# Two Helices on the Surface of LipM

## The covered surface and the starting design

The target is the octanoyltransferase LipM from Bacillales, an enzyme of lipoic acid synthesis. The surface covered by the binder is built from helices, loops and a strand. Greasy and aromatic patches lie among many arginines and lysines, so a binder here has to offer both hydrophobic side chains and acidic ones.

Target sequence: MTGTTWHLLRTESTSPAENMAIDEAIANWVAKGELKPTLRFYSWAPHAISVGRFQRATRDLDRDALEANNIPVVRRLTGGRAVLHADELTYSVILPESTPALPTNIIESYRLLTEGVRRGYRELGVPAEFSVPLTEEDREALRKPKSAVCFDAASYYELAVDGKKIAGSAQVRHQGAVLQHGSIPLSVDDEVLFDCFAMDETEKQEAKTRFSEKAVALNDTLKRFVSFDEVAAAFETGFKDAFSLTFEPLVFTKEQQAEIDLLVKKYESDEWVWKR

The binder is a minibinder of 94 residues, and two of its helices make most of the contacts.

Starting design: RFDLDDGEFYFPLYDVDFYVDFDGDLSDEDDKEFVFAALFNVIDFVYDVIDEDDNEIDEDDLADFSEFMRDNFGVELTVERDDNEYVFRLVLLR

Here is the predicted structure of the unmutated complex.
Amino acid sequence: MTGTTWHLLRTESTSPAENMAIDEAIANWVAKGELKPTLRFYSWAPHAISVGRFQRATRDLDRDALEANNIPVVRRLTGGRAVLHADELTYSVILPESTPALPTNIIESYRLLTEGVRRGYRELGVPAEFSVPLTEEDREALRKPKSAVCFDAASYYELAVDGKKIAGSAQVRHQGAVLQHGSIPLSVDDEVLFDCFAMDETEKQEAKTRFSEKAVALNDTLKRFVSFDEVAAAFETGFKDAFSLTFEPLVFTKEQQAEIDLLVKKYESDEWVWKR
Amino acid sequence: RFDLDDGEFYFPLYDVDFYVDFDGDLSDEDDKEFVFAALFNVIDFVYDVIDEDDNEIDEDDLADFSEFMRDNFGVELTVERDDNEYVFRLVLLR
Repeated sequence: MTGTTWHLLRTESTSPAENMAIDEAIANWVAKGELKPTLRFYSWAPHAISVGRFQRATRDLDRDALEANNIPVVRRLTGGRAVLHADELTYSVILPESTPALPTNIIESYRLLTEGVRRGYRELGVPAEFSVPLTEEDREALRKPKSAVCFDAASYYELAVDGKKIAGSAQVRHQGAVLQHGSIPLSVDDEVLFDCFAMDETEKQEAKTRFSEKAVALNDTLKRFVSFDEVAAAFETGFKDAFSLTFEPLVFTKEQQAEIDLLVKKYESDEWVWKR
Repeated sequence: RFDLDDGEFYFPLYDVDFYVDFDGDLSDEDDKEFVFAALFNVIDFVYDVIDEDDNEIDEDDLADFSEFMRDNFGVELTVERDDNEYVFRLVLLR
């Protein structure tokens, strides 16, 4: 994988369903050898909640609040917990599972691909490091019931600054491809975030407190506003340096766009989104 | 009641006992982290999909999860229900 050419793609202000459809479509083409390994940076319009593949959205989310805030829900191929996609850069890295030097072990491949994200943060001057819950106390924390919210849960090999999680990523192996995608928050409105979940006021206040202790976004870390473009440029450099890449642009053909459009129908359907 | 060195987990949820067993060669610290991640994926899955009313897991959800575990962890998943017990067995394929 080092010293190779990848596609680089930016899709800004794209619908939730199309964002997930593009990731799956690229994964399918990469698996078939029809597309090079691909790095994509994207953002969402409207802002949306993505839920993990098996997450029970009907239990975890407050549908009245989602409607009131105009926040649609999409279900992703990757596991994990819900993420509010708002003021962020989202990335995806998609490779053939057969890529030389890519570990077959999902934990090690996650760590390897996350090096691009780690270097992207460092390019911005953010000292992100891998967080590993190796003590018995850390392991005991993992045995507790998981939060419905991704960014306040401990997990192996997440990126942190001063012990606070700064990115949320997930990986899946899908039909011969490895898809890893994640959220790089620029800012977080924790009132909107926790309004999206089915919590009483006590639960919500506890969740906000836990979130403020365990997570941080770029604007707070840098003590300034950063733009999507500045972050995308930093992360492009980060991935380029991590894997010694050359990038070439990707423009979808009409046939590829038609395949994406078919997948959009899946990601919009209640049968997929609200099946649990 | 988690015994990570033996690759076995037990947890109760509602009135059902869940046992999760990992069968594969485990020889170093990195293997333990892998097994830990696989076992917690089962726990998260059960927590997300079990029906509170009849304490059962839908067969379509089990099939989807079995494919997910095969693809992502290289394990074959078998699931047995006997009365108030579920046994999840993860067999390493690689």

In this design, helix 1 of the binder placed F36 and F40 against the target's L142, and D48 in salt bridges with the target's R59 and R81. Helix 2 set F65 and F68 against the target's F54, F73 against I106, and D61 and D64 near basic residues. Each round below made one or more edits to the template, the best design so far. Both the structures and the effects on binding were computed by a model; nothing was measured.

## Helix 2: F73, D61 and F65

The first round made the edit F73A, and predicted binding was sharply reduced. F73 had packed on the target's I106. The model placed no reliable contact for A73, and a likely reason is that alanine is too small to fill the space left by the ring. The template stayed as it was.

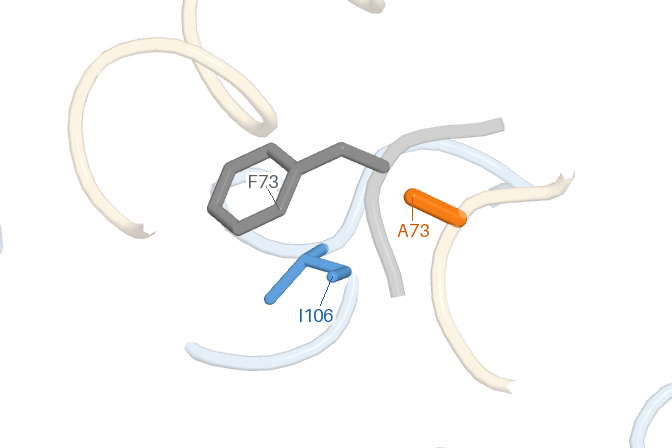
Close-up of F73A beside the target's I106, with the old side chain in gray, the new one in orange and the target in blue. Dashes in these pictures mark polar contacts in a single prediction; the description keeps to bonds found in a majority of the models.

The next round tested D61G, further up the same helix. Predicted binding was essentially unchanged, so the edit was not kept. D61 had formed a salt bridge with the target's R276, and G61 was left with only a marginal contact there. The inference is that this salt bridge contributed little.

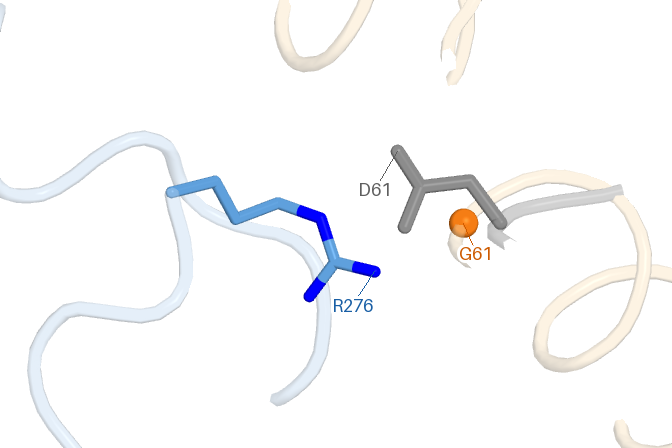
Close-up of D61G, with the target's R276.

F65W followed, on the helix 2 face that meets the target's F54. Predicted binding was reduced, and F65 was retained. The new ring still packed on F54, while elsewhere the binder's F34 lost its contact with the target's N105. Tryptophan's extra bulk may have fitted poorly here, though the contacts do not settle it.

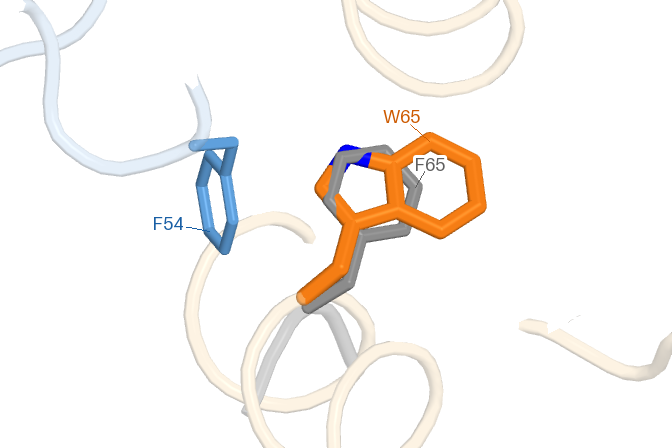
Close-up of F65W against the target's F54.

## Helix 1: position 40

F40R replaced an aromatic residue in the middle of helix 1 with a long, charged one. Predicted binding improved, and R40 entered the template. Both side chains packed on the target's L142, so the contact list alone does not explain the gain. One inference is that the carbon chain of arginine could still cover the leucine while its charged end suited polar surroundings better than a ring did.

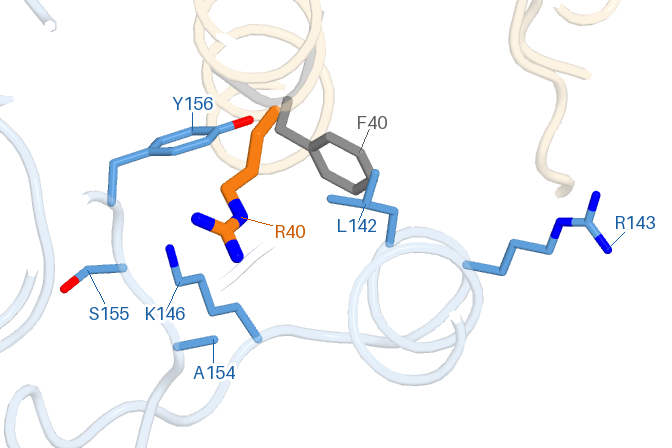
Close-up of F40R among the target's L142, R143, K146, A154, S155 and Y156.

## Helix 2: position 68

F68 packed on the target's F54 and V172, and three rounds in a row changed it. In the first, F68W left predicted binding about the same, and the template did not change. W68 touched more of the target, adding R53, L77, T78 and G79 to the original pair. Why these extra contacts brought no predicted gain is not clear from the model.

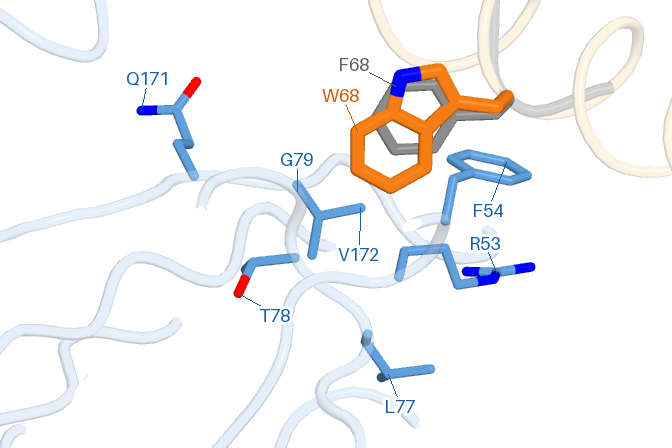
Close-up of F68W, with the target's R53, F54, L77, T78, G79, Q171 and V172.

F68Y was also predicted to be neutral, and it too was set aside. Y68 kept F54 and V172 and added R53, while the binder's N72 lost its packing on the target's R173. The ring was preserved, which probably matters more here than the added hydroxyl.

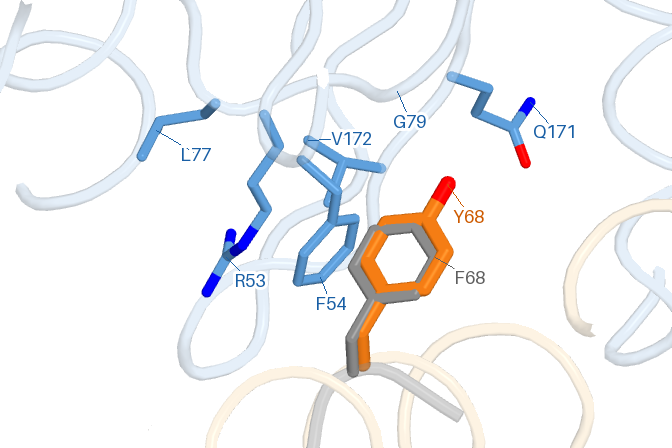
Close-up of F68Y, with the target's R53, F54, L77, G79, Q171 and V172.

With F68A, predicted binding fell by a large margin, and F68 remained. A68 still met F54 but lost V172. Elsewhere, the binder's D64 lost its salt bridge with the target's R53, and I50 lost its backbone hydrogen bond to R56. Alanine probably offers too little surface for this patch.

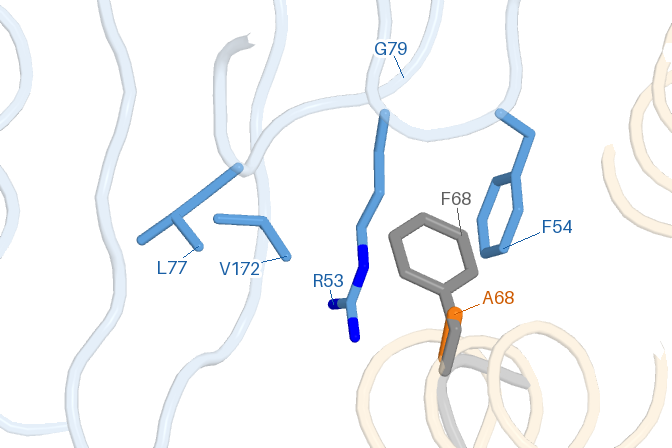
Close-up of F68A, with the target's R53, F54, L77, G79 and V172.

## Helix 1 and strand 2: positions 34 to 47, and F9

One round combined four edits on helix 1, F34H/I43M/D44Y/Y47W. Predicted binding was reduced, and none was carried forward. H34 had only slight contact with the target's N105 and I106, where F34 had packed on N105. M43 gained packing on R143. Y44 packed on R81 and K146 but gave up the salt bridge that D44 had made with K146. W47 kept the backbone hydrogen bond to R59 and the packing on P145, and also packed on R59. Losing an acidic group beside a lysine may have hurt, but the round cannot separate the four effects.

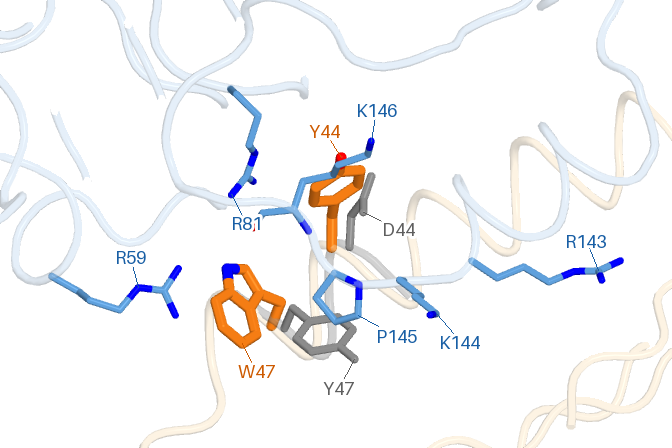
Close-up of Y47W and D44Y, with the target's R59, R81, R143, K144, P145 and K146.

Attention then moved to F9, on strand 2, which had no steady contact with the target. F9W left predicted binding unchanged, and the template stood. W9 made no steady contact either, which fits the neutral result.

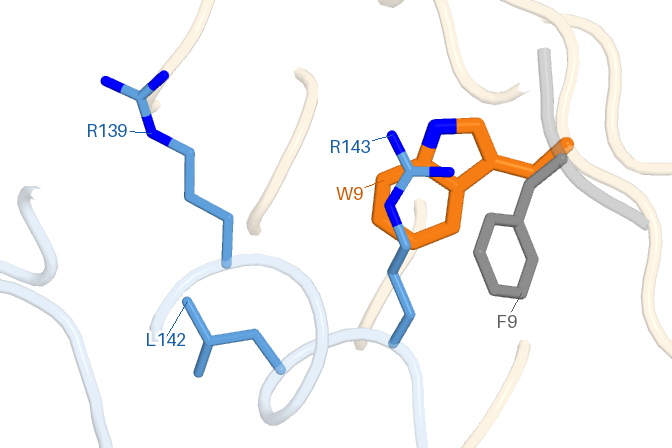
Close-up of F9W, with the target's R139, L142 and R143 nearby.

F9S took the same position in the opposite direction, from a large ring to a small polar group. Predicted binding was again level with the template, which kept F9. S9 had no steady contact with the target, so neither size nor greasiness appears to count for much here.

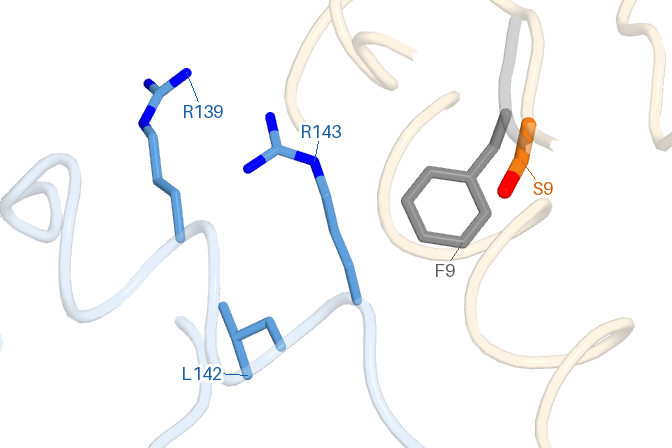
Close-up of F9S, with the target's R139, L142 and R143 nearby.

## The acidic end of helix 1, and position 33

D48E lengthened an acidic side chain without changing its charge. Predicted binding was reduced, and D48 stayed. D48 had bridged the target's R59 and R81. E48 kept the bridge to R59 and gained a side-chain hydrogen bond to the backbone of R56, but lost R81. Because the charge was the same, the longer reach is the likelier cause. Both acids also sat close to the target's D60, a like charge.

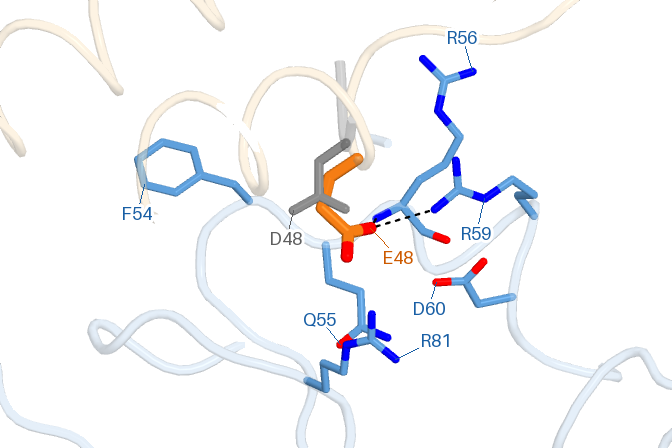
Close-up of D48E, with the target's F54, Q55, R56, R59, D60 and R81.

Another round joined four edits, E33L/D44E/Y47F/F68W. Predicted binding improved, and all four entered the template. E33 had hydrogen-bonded to and packed on the target's Y157. L33 instead packed on I107, V132, P133, L134 and Y157, a largely greasy pocket that should suit leucine. E44 formed a salt bridge with R81 in place of the one D44 had made with K146, and still packed on K146. F47 kept the backbone hydrogen bond to R59 and the packing on P145, and added K146. W68 packed on F54 and V172, as F68 had. F68W alone had been neutral in the earlier template, but the other three were not tested singly, so the credit cannot be divided.

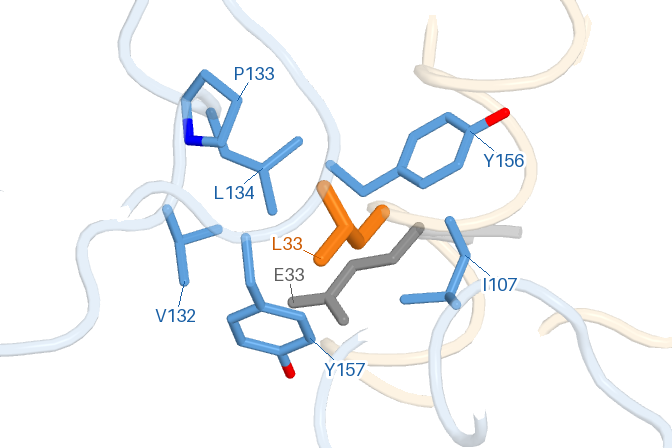
Close-up of E33L, with the target's I107, V132, P133, L134, Y156 and Y157.

## Helix 2: positions 72 and 68, with D25 and F45

N72T came next, on helix 2. Predicted binding improved, and T72 joined the template. The side chain at 72 kept its hydrogen bond to the backbone of the target's R173 and its packing on V172, but no longer packed on I106. Threonine can still form the hydrogen bond while offering a methyl group to the valine, which may be why it suited this spot.

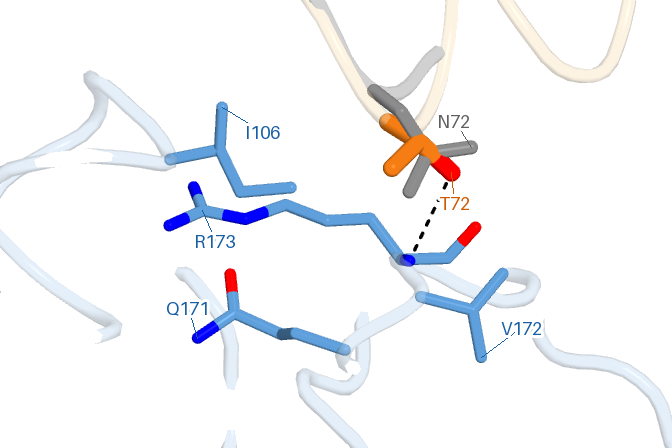
Close-up of N72T, with the target's I106, Q171, V172 and R173.

D25K reversed a charge in a loop of the binder. Predicted binding was unchanged, so D25 was kept. Neither side chain had a steady contact with the target, and at such a distance even a reversed charge would be expected to matter little.

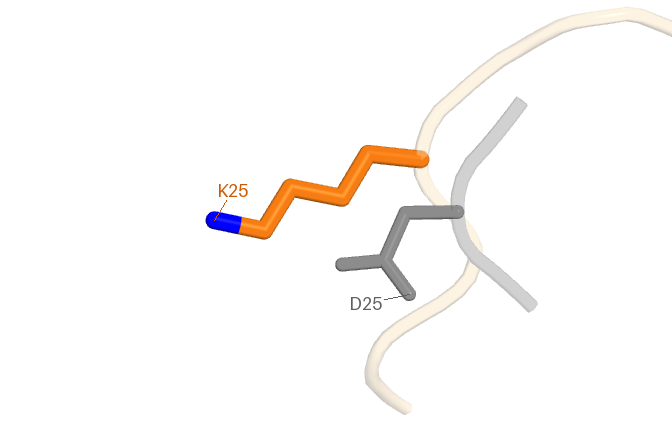
Close-up of D25K, where no target residue is close enough to be drawn.

F45W enlarged a ring on helix 1 that packed on the target's F54. Predicted binding held level, and F45 was retained. W45 packed on F54 as well, so one aromatic seems to have stood in for the other.

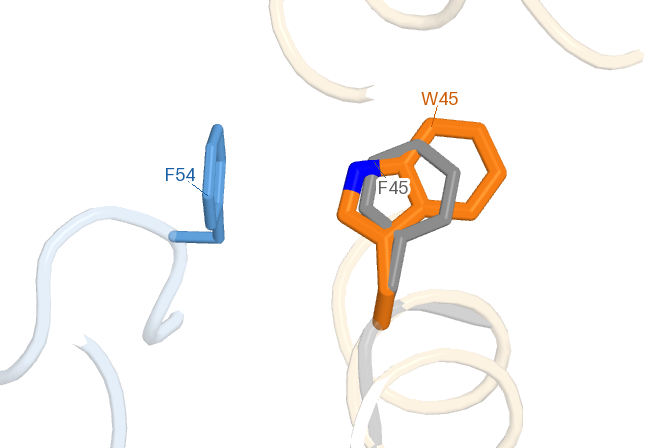
Close-up of F45W against the target's F54.

W68G removed the whole side chain at position 68. Predicted binding dropped severely, and W68 stayed. It had packed on the target's R53, F54, G79 and V172 and hydrogen-bonded to the backbone of L77, whereas G68 had no steady contact at all. The loss of that broad aromatic surface is the likely reason.

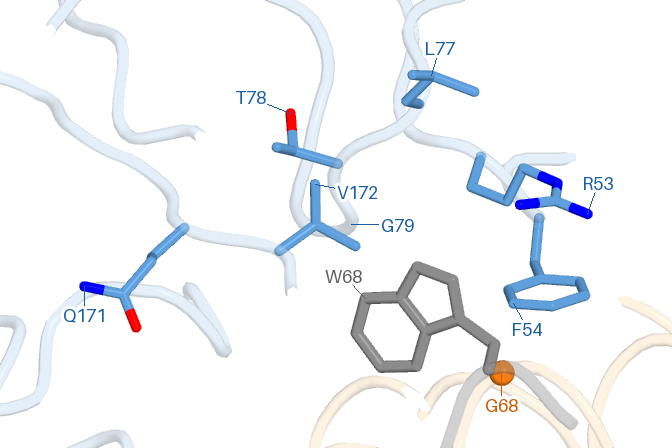
Close-up of W68G, with the target's R53, F54, L77, T78, G79, Q171 and V172.

F47D put an acid near the target's R59. Predicted binding was about the same, and F47 remained in the template. D47 lost the packing on P145 but gained a salt bridge with R59, and the backbone hydrogen bond to R59 persisted. The new attraction may simply have offset the lost packing.

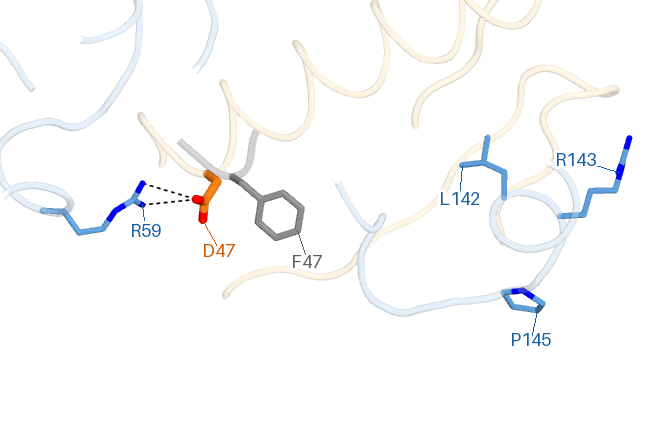
Close-up of F47D, with the target's R59, L142, R143 and P145.

## The final interface

The best design was the template that followed N72T. It carried F40R, E33L, D44E, Y47F, F68W and N72T, and its predicted binding was far better than that of the starting design.

Final design: RFDLDDGEFYFPLYDVDFYVDFDGDLSDEDDKLFVFAALRNVIEFVFDVIDEDDNEIDEDDLADFSEWMRDTFGVELTVERDDNEYVFRLVLLR

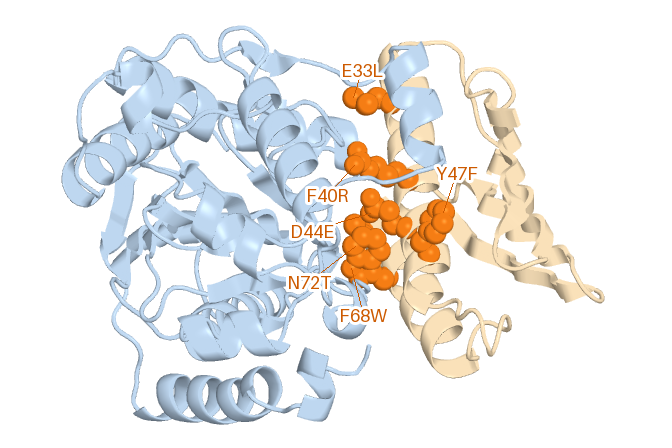
The whole final complex, with the target in pale blue, the binder in pale orange and the side chains that differ from the start as orange spheres.

## What this target wants from a binder

The predictions favor a large aromatic at position 68, against the target's F54 and V172. Phenylalanine, tyrosine and tryptophan scored alike there when tested singly, while alanine and glycine were both severely worse. They also favor phenylalanine over alanine at 73, beside I106. Rings are not interchangeable everywhere: tryptophan was unfavorable at 65 but neutral at 45, although both positions face F54.

Charge and length matter near the arginines. At 48, aspartate was favored over the longer glutamate. Position 40 favored arginine over phenylalanine, and 72 favored threonine over asparagine, with the hydrogen bond to R173 maintained. Leucine at 33 and glutamate at 44 look promising, but they were tested only alongside other edits.

Positions 9, 25, 47 and 61 tolerated the single edits tried, so they offer room for other design needs. The main things to avoid are shrinking the side chains at 68 or 73, enlarging the one at 65, and assuming that more contacts, or one more salt bridge, must mean stronger predicted binding.